# Nanobody mutations at the surface of a PadR family regulator

Target, a PadR family transcriptional regulator from an Alphaproteobacteria bacterium: MNVATLCLGILALGDASGYEIKKRFDGPLKRIQQPSFGSIYPALTELTREGLVSCTVHAQEKRPDKKVYSITPAGRAHLKAALQESLPAPDRIHSDFLATMLFSDMLSPDFVARAVKDRIAFYRDMVDHTQCEHPSDAYSGGRAFVHGYARAVCSAAIAYLEAHAAETRQAAEDLRERRSSDATHATQPGDSAP

Starting nanobody: QVQLVESGGGLVQAGGSLRLSCTASGRTISDWPVAWFRQAPGKERDRVSAINLWLDLRWYHDSVKGRFTISRDNAKNTVYLQMNSLKPEDTAVYYCAATQILAAYEAEDFDYWGQGTQVTVSS

A model of the two together, with the target as the first chain:
């Protein structure tokens, strides 16, 4: 999704400066996209020129003037049309974790165990930040869908990683037992071949 | 099942101020879109101001920008509308509305409504 459409989406939820839009993508919306200031400000300029947002300048005592943007009726219509123009493209997955795990058979079992444990903690933190006090009451509509989807994906990933961590621990235990057995027995012709 | 109760309406001279309150009970609405609508006799309900409590973003109709301020107190499950520099044209019944629909805008998008509070601005 292009940055202009993302900015319109935020402004449909309320008036904001480019800084305030950026902060929403750094915080509560960080799993959707994280556009830069270098892309946000040109997008807002273009949206203003097209009449899709309006801009009001507010003087500030200790900072440059604050530009506050408001979505226009034309901007709301444009957002609705842009979101429906085509079906969403397939997700592009960029995962250093999966790339690392692809080559995990080249890595020490201890490193793999640490990486898996760290990734479980990452997903648990994400689930905690998407919790509600009462799931049936906290969200509805699009937000409830996104929240429920995210929880389902994170929960499935945690389940898989926990099972993998158990398998890794068992494999490491088996290896240590073999190494310890080899170290305590001098290799003899009849003993060296299982 | 959310219940909304408005307060703070009344009679005020032109140029005066009022603060409306909308308190929710039943369920926490700390992340919900909340809007103030107003309806003058014989007119449709107009959207005056809104706050997205999830993202802490605010919206104002052009006719009230610079005069009205919407705010929240999550500890009290309350949204406020501070109305300054009131004009006779601001005379209406003011309604608080809430919904879980993220980009709610039209009155029909809102599931829960308060009873309304009368604001009368005399010249």
């Amino acid at each position: 999704m292009n940055v202009a459409t993302l900015c319109l989406g935020i402004l449909a939820l309320g008036d904001a400066s480019g800084y305030e839009i950026k902060k929403r993508f750094d915080g509560p919306l960080k799993r959707i996209q994280q556009p830069s200031f270098g892309s946000i400000y040109p997008a807002l300029t273009e949206l203003t020129r097209e009449g899709l947002v309006s801009c009001t300048v507010h003087a500030q005592e200790k900072r440059p003037d604050k530009k506050v943007y408001s979505i226009t009726p034309a901007g709301r219509a444009h957002l609705k049309a842009a979101l429906q123009e085509s079906l969403p493209a397939p997700d592009r997955i960029h995962s250093d974790f999966l790339a690392t795990m692809l080559f995990s058979d080249m890595l020490s079992p201890d490193f793999v165990a640490r990486a898996v444990k760290d990734r479980i903690a990452f997903y648990r933190d994400m689930v905690d930040h998407t919790q509600c006090e009462h799931p049936s009451d906290a969200y509805s509509g699009g937000r409830a869908f996104v929240h429920g989807y995210a929880r389902a994906v994170c929960s499935a990933a945690i389940a898989y990683l926990e099972a993998h961590a158990a398998e890794t621990r068992q494999a490491a235990e088996d290896l240590r037992e073999r190494r310890s057995s080899d170290a305590t027995h001098a290799t003899q012709p009849g003993d060296s071949a299982p | 099942q959310v219940q909304l109760v408005e307060s703070g309406g009344g009679l005020v001279q032109a140029g005066g101020s009022l603060r409306l309150s909308c308190t929710a009970s039943g369920r926490t609405i700390s992340d919900w879109p909340v809007a103030w609508f107003r309806q003058a006799p014989g007119k449709e309900r107009d959207r005056v101001s809104a706050i997205n409590l999830w993202l802490d973003l605010r919206w104002y109709h052009d006719s009230v920008k610079g005069r009205f301020t919407i705010s929240r107190d999550n500890a009290k499950n309350t949204v406020y509308l501070q109305m300054n520099s009131l004009k006779p044209e601001d005379t209406a019944v003011y309604y608080c509305a809430a919904t879980q629909i993220l980009a709610a805008y039209e009155a029909e998008d809102f599931d829960y409504w308060g009873q309304g509070t009368q604001v009368t601005v005399s010249s």

The site combined target helix residues such as Leu13, Arg24, Arg76 and Arg143 with loops carrying Gly14, Asp15, Pro28, Leu29 and Asp137. The binder's CDR2 lay over the stretch from Leu13 to Leu29, CDR1 reached Asp137 and Arg143, and CDR3 touched Leu13, Arg76 and the Asp137 loop. Numbering is sequential along each chain, not an antibody scheme.

All structures and binding effects here were computed, not measured. Each candidate was built from and compared with the working design, initially the starting nanobody, and replaced it only if predicted to bind better.

## 1. Leu57Phe/Arg58Thr

Carrying Leu57Phe/Arg58Thr, the binder was predicted to bind far less readily. Leu57 had rested against target Leu13 and Gly14, while Arg58 made a main-chain hydrogen bond with the backbone of target Asp15. The candidate could not be placed reliably. An aromatic ring may have been too bulky so near the target backbone, although either mutation could have been responsible.

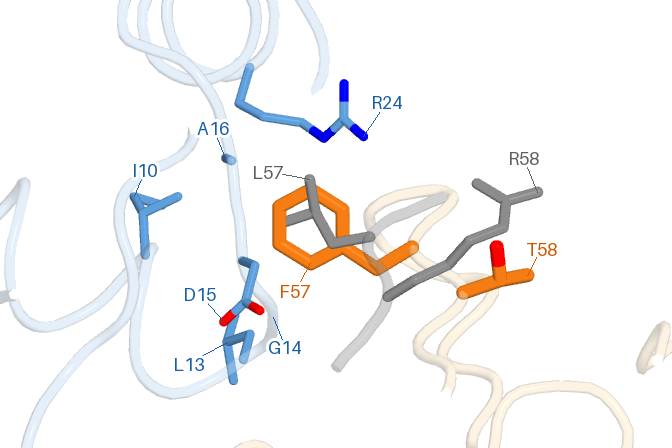
Leu57Phe/Arg58Thr near target Leu13, Gly14 and Asp15, with old side chains gray, new ones orange and target residues blue. The close-ups each come from a single predicted structure, whose polar contacts are dashed; some don't hold up in repeat predictions, and the text doesn't count them.

## 2. Leu55Tyr/Asp56Trp/Leu57Phe

Leu55Tyr/Asp56Trp/Leu57Phe sharply weakened predicted binding. The backbones of Leu55 and Asp56 had hydrogen-bonded to target Arg24, and the two leucines had covered target Pro28, Leu13 and Gly14. No dependable binding mode remained. Three consecutive aromatics plausibly crowded this closely fitted loop.

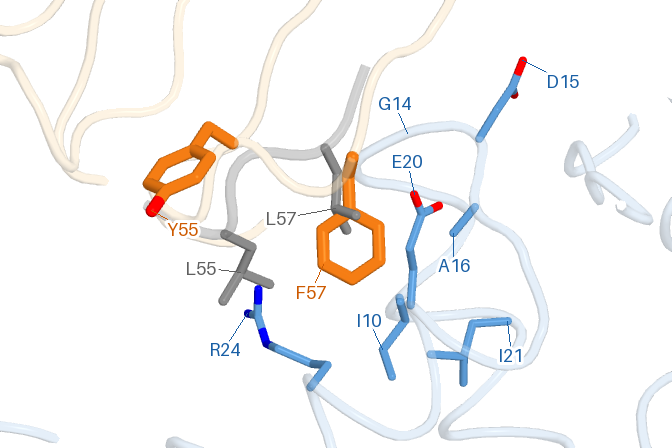
Leu55Tyr and Leu57Phe near target Ile10, Gly14 and Arg24.

## 3. Arg27Ile/Trp59Asn

Under Arg27Ile/Trp59Asn, computed affinity rose. Ile27 gave up the contact Arg27 had made with target Asp137. Trp59 had only grazed target Gly14 and Asp15, and the smaller, polar Asn59 brushed these as well as Ala12 and Arg76. Elsewhere, binder Trp54 gained packing against target His147. Neither mutation could be credited alone, and both entered the working design.

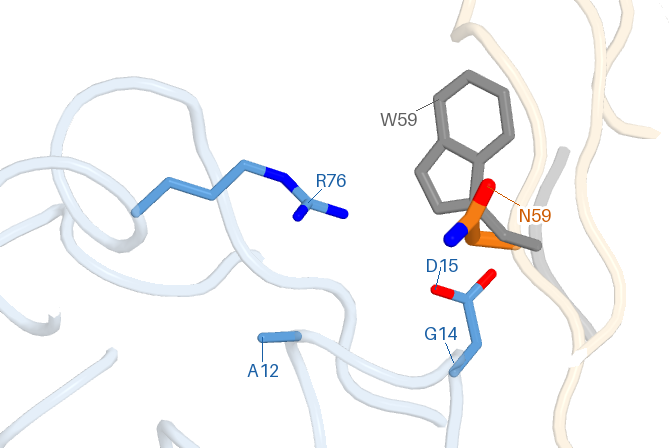
Trp59Asn beside target Ala12, Gly14, Asp15 and Arg76.

## 4. Ile27Arg/Ile101Leu/Phe110Tyr

With Ile27Arg/Ile101Leu/Phe110Tyr, the binder was expected to bind more readily. The restored Arg27 again met target Asp137, a suitable acidic partner. Positions 101 and 110 had no persistent target contact before or after.

Binder Leu55 gained packing on target Leu13, Leu102 reached target Arg143, and Asn59 hydrogen-bonded to target Asp15. Binder Trp54 lost target His147, and framework Lys65 lost its hydrogen bond to target Ser70. The gain could have come from the arginine or from indirect shaping of CDR3. All three mutations were carried forward.

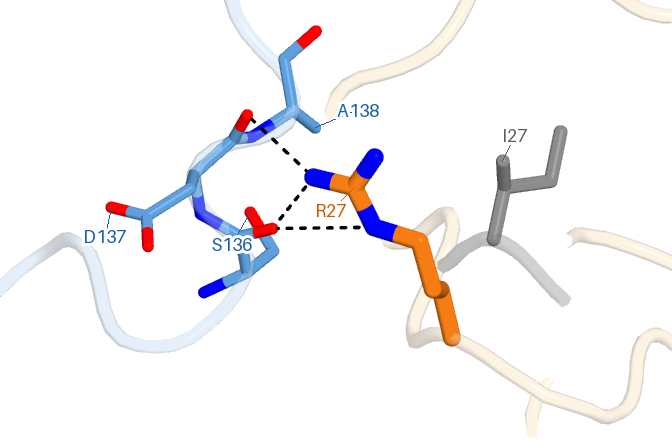
Ile27Arg beside target Ser136, Asp137 and Ala138.

## 5. Asn52Ser/Arg58Lys

Asn52Ser/Arg58Lys greatly reduced modelled binding and left the binder's position uncertain. Asn52 had only skimmed target Leu13, and lysine could in principle retain both the charge of Arg58 and its backbone bond to target Asp15. The contacts did not explain so large a loss.

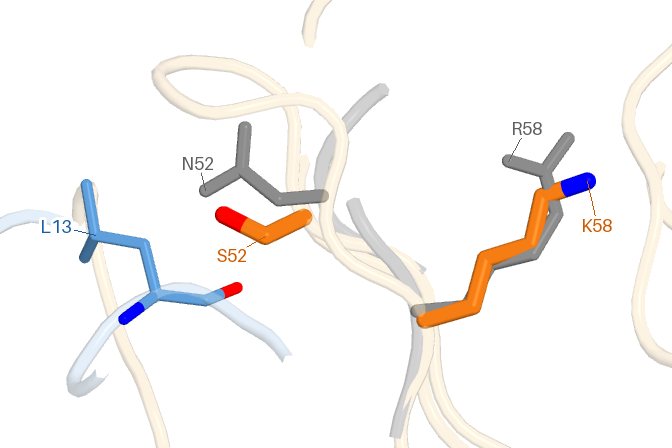
Asn52Ser/Arg58Lys near target Leu13, with the variant laid onto the earlier design's pose.

## 6. Trp54Leu/Glu106Leu

Under Trp54Leu/Glu106Leu, predicted affinity fell steeply. Trp54 had spanned target Leu29 and Arg143, whereas Glu106 lay at the fringe of target Arg76. No convincing complex emerged. Leucine lacks the broad face that lets tryptophan cover both a hydrophobic side chain and an arginine, making position 54 the likelier cause, though the lost negative charge may also have mattered.

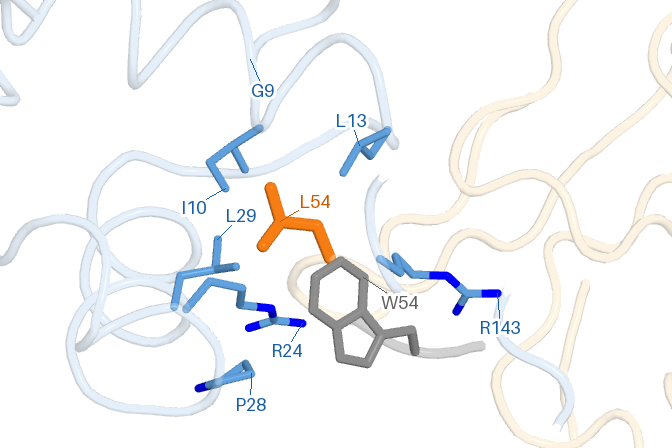
Trp54Leu among target Leu13, Leu29 and Arg143, superposed on the earlier design's pose.

## 7. Asn52Gly/Leu55Ile/Tyr105Thr

Given Asn52Gly/Leu55Ile/Tyr105Thr, the binder was predicted to engage far less readily, with no trustworthy placement. Leu55 had nestled among target Leu13, Arg24, Pro28 and Leu29. Tyr105 had lain against target Arg76 and hydrogen-bonded to the backbone of target Ala12, a reach threonine could hardly match. Isoleucine's branching near the backbone, or glycine's flexibility in place of the lightly contacting Asn52, could also have disturbed CDR2.

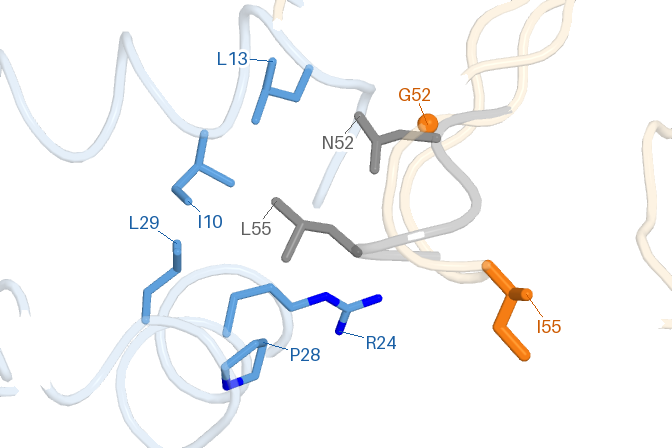
Asn52Gly/Leu55Ile near target Leu13, Arg24, Pro28 and Leu29, overlaid on the earlier design's pose.

## 8. Arg58Lys/Tyr105Leu

Arg58Lys/Tyr105Leu severely weakened computed binding, and the complex was poorly defined. Leucine offered neither a hydroxyl for the target Ala12 backbone nor a ring to lay against target Arg76. However, Lys58, at the position that bonded to target Asp15, had also appeared in candidate 5, so the tyrosine's share was unresolved.

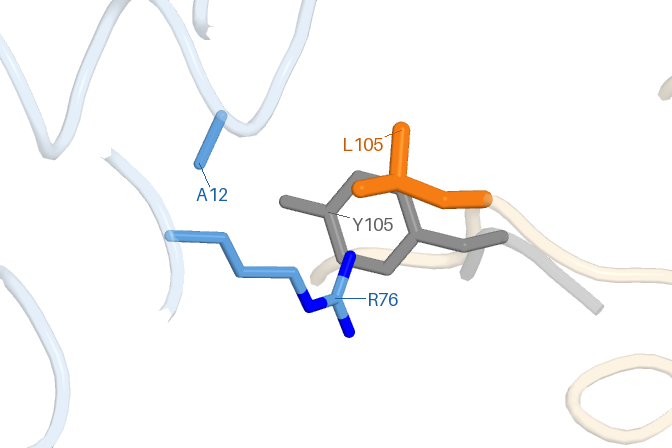
Tyr105Leu beside target Ala12 and Arg76.

## 9. Leu55Val/Asp56Glu

Under Leu55Val/Asp56Glu, expected affinity dropped a long way. Both original residues had presented their backbones to target Arg24, and Leu55 had filled the patch around target Pro28 and Leu29. The candidate found no reliable orientation. Its mutations preserved hydrophobicity and charge, suggesting that side-chain shape and loop geometry mattered here.

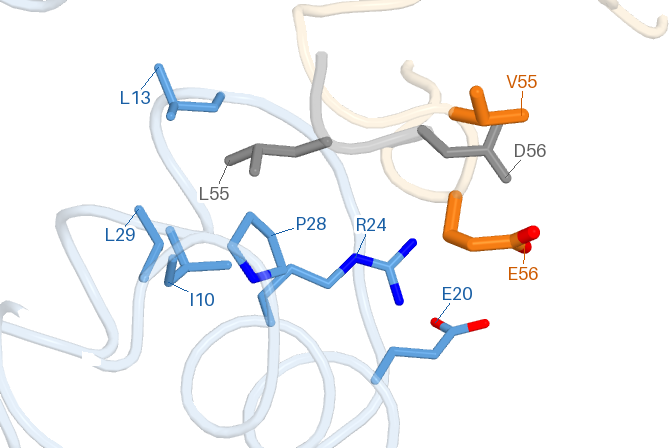
Leu55Val/Asp56Glu near target Arg24, Pro28 and Leu29, laid onto the earlier design's pose.

## 10. Asp31Asn/Asn59Trp/Tyr105Arg

Bearing Asp31Asn/Asn59Trp/Tyr105Arg, the binder was modelled as binding much less readily and could not be docked with confidence. The backbone of Asp31 had hydrogen-bonded to target Arg143, Asn59 to target Asp15, and Tyr105 to target Ala12. The mutations removed a negative charge near Arg143 and put a positive one near target Arg76, both plausibly unfavorable.

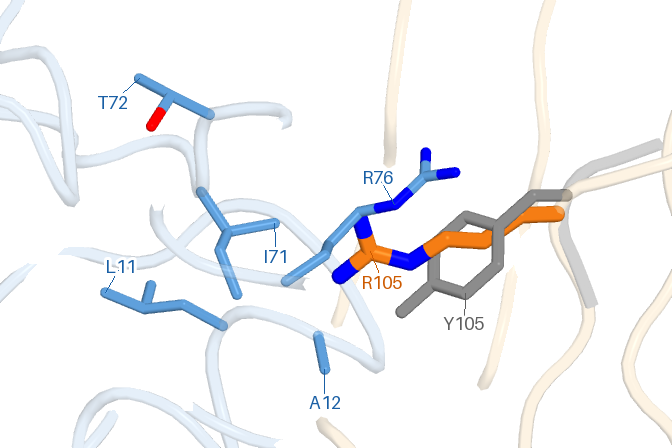
Tyr105Arg near target Ala12 and Arg76, superposed on the earlier design's pose.

## 11. Arg58His/Ala103His

Arg58His/Ala103His markedly impaired predicted binding, leaving no settled arrangement. Arg58 had paired with the backbone of target Asp15, and Ala103 had just touched target Ala12 and Leu13. A histidine ring may not have fitted where a methyl group sat, but the two effects were not separated.

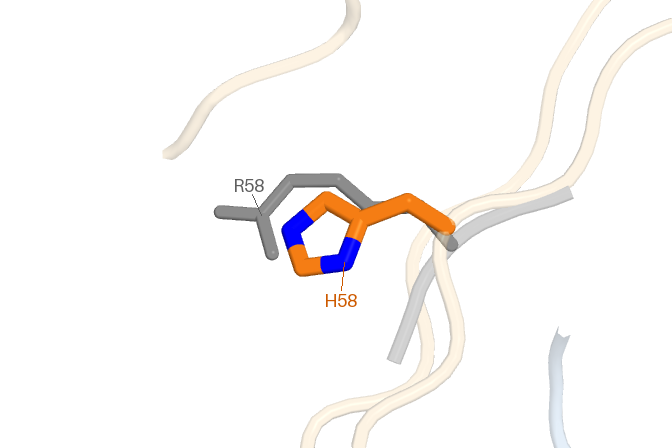
Arg58His overlaid on the earlier design's pose, with no target residue close enough to be drawn.

## 12. Asp31Leu/Asp56Thr

Under Asp31Leu/Asp56Thr, modelled affinity declined heavily, and the binding mode became uncertain. The aspartates had made backbone hydrogen bonds to target Arg143 and Arg24, respectively. Such bonds do not require an acidic side chain, but removing negative charge beside both arginines may have weakened the attraction.

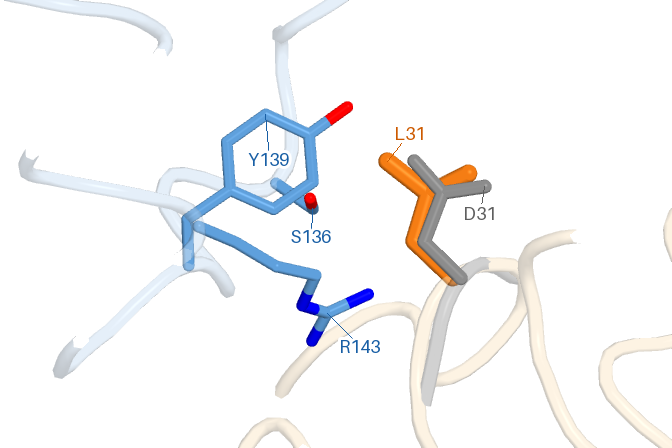
Asp31Leu near target Tyr139 and Arg143, laid onto the earlier design's pose.

## 13. Arg27His/Arg58Glu

With Arg27His/Arg58Glu, the binder was expected to bind far less readily, and no credible complex was obtained. Histidine shortened and largely neutralized the side chain facing target Asp137, while glutamate reversed the charge at the position bonded to target Asp15. Since candidate 3 had tolerated losing Arg27, suspicion fell more on Glu58.

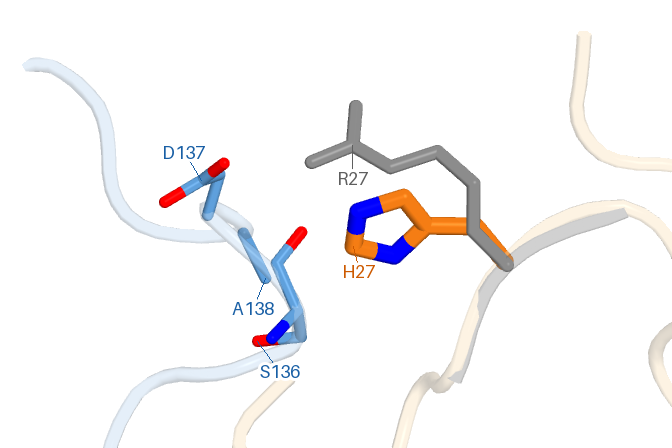
Arg27His near target Asp137, superposed on the earlier design's pose.

## 14. Asn52Met/Arg58Leu

Asn52Met/Arg58Leu strongly weakened computed binding, and the binder's placement was unreliable. Hydrophobic side chains replaced polar ones at the slight contact with target Leu13 and the backbone link to target Asp15. Those contacts gave no clear explanation, though a change in CDR2 conformation was possible.

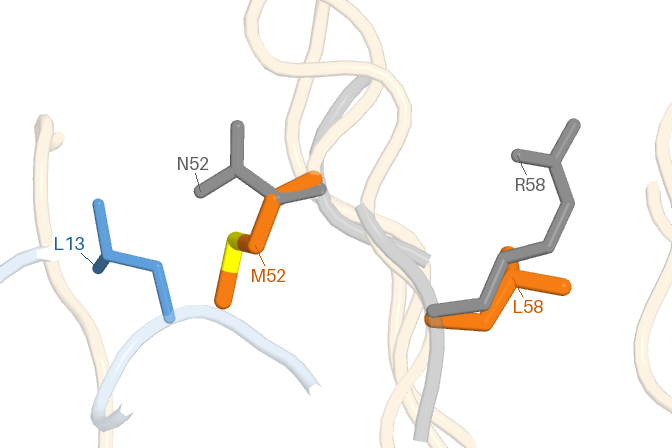
Asn52Met/Arg58Leu with target Leu13.

## 15. Asp31Asn/Asn59Trp

Under Asp31Asn/Asn59Trp, predicted affinity plunged, with no well-supported orientation. This was candidate 10 with Tyr105 intact, so that earlier loss had not required Arg105. Either the missing charge beside target Arg143 or the replacement of Asn59, which had hydrogen-bonded to target Asp15, could have accounted for it.

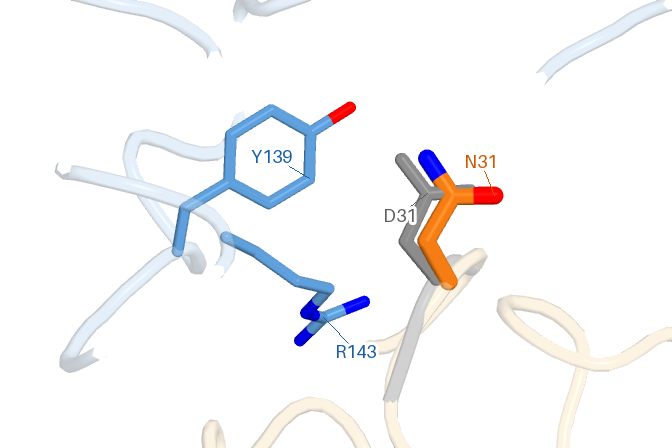
Asp31Asn near target Tyr139 and Arg143, overlaid on the earlier design's pose.

## 16. Pro33Ala/Asn59Trp

Carrying Pro33Ala/Asn59Trp, the binder was predicted to bind more readily. Neither residue at position 33 held a steady target contact, and Trp59 merely brushed target Asp15 where Asn59 had made a hydrogen bond. Binder Leu57 gained packing on target Ile10, while Leu55 lost target Leu13 and Leu102 lost target Arg143.

Removing the proline may have let the loops settle differently. The tolerance of Trp59 also pointed to Asp31Asn as the problem in candidate 15, unless Ala33 was compensating. Both mutations joined the working design.

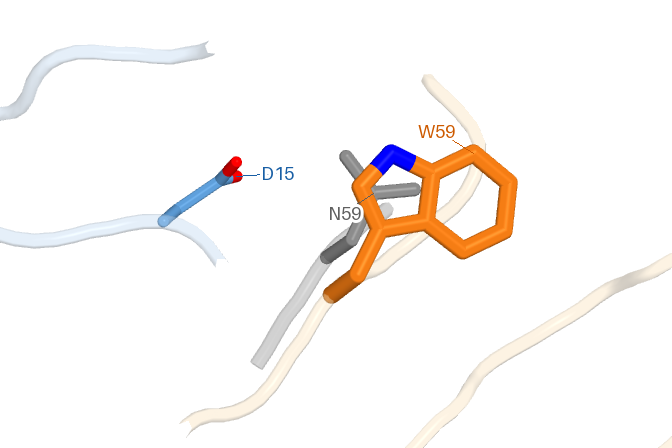
Asn59Trp beside target Asp15.

## 17. Trp32Tyr/Arg58Asn/Tyr105Trp

Trp32Tyr/Arg58Asn/Tyr105Trp weakened predicted binding. Tyr32 lost the marginal contact Trp32 had made with target Arg143. Asn58 kept the backbone bond to target Asp15, showing that this bond did not require arginine. Trp105 packed on target Ala12 and Arg76 but lacked the tyrosine's hydrogen bond. Binder Asp31 also lost packing on target Arg143, and Leu57 on target Ile10. These losses may together have explained the decline, and the candidate was not kept.

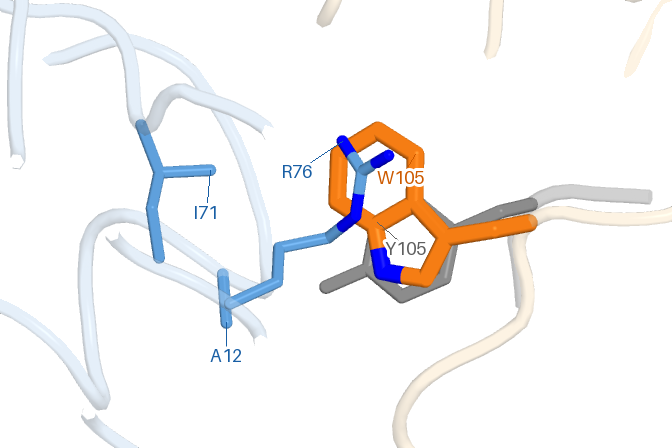
Tyr105Trp beside target Ala12, Ile71 and Arg76.

## The final design and what the target favors

Candidate 16 was the best design overall: QVQLVESGGGLVQAGGSLRLSCTASGRTISDWAVAWFRQAPGKERDRVSAINLWLDLRWYHDSVKGRFTISRDNAKNTVYLQMNSLKPEDTAVYYCAATQLLAAYEAEDYDYWGQGTQVTVSS

It differed from the start by Pro33Ala/Ile101Leu/Phe110Tyr, positions 27 and 59 having reverted. Its predicted binding was far better, with moderate confidence in the modelled interface. None of the three positions made steady target contact, so their effect was presumably indirect.

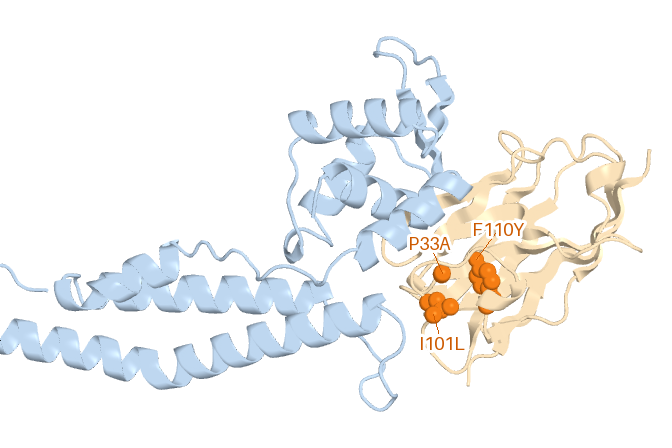
The final complex, with the target pale blue, the binder pale orange and side chains that differ from the start as orange spheres.

The predictions favored keeping binder residues 54 to 58 intact. This meant a broad aromatic, Trp54, against target Leu29, Arg143 and His147, with Leu55 against target Arg24, Pro28 and Leu29, and Leu57 over target Ile10, Leu13 and Gly14. The backbones of binder residues 55 and 56 held target Arg24, and that of residue 58 held target Asp15.

Around this core, the predictions favored acidic Asp31 and basic Arg27 in salt bridges with target Arg143 and Asp137, respectively, and hydrophobic Leu102 on target Leu13. Tyr105 supplied both a ring for target Arg76 and a hydroxyl for the target Ala12 backbone.

They disfavored candidates that added aromatics at 55 to 57, put isoleucine or valine at 55, removed the charge at 31, or replaced Asn52, Trp54, Arg58 or Tyr105. Because mutations always came in groups, these individual preferences remained inferences. The predicted gains came from candidates that left the core alone and varied the positions around it.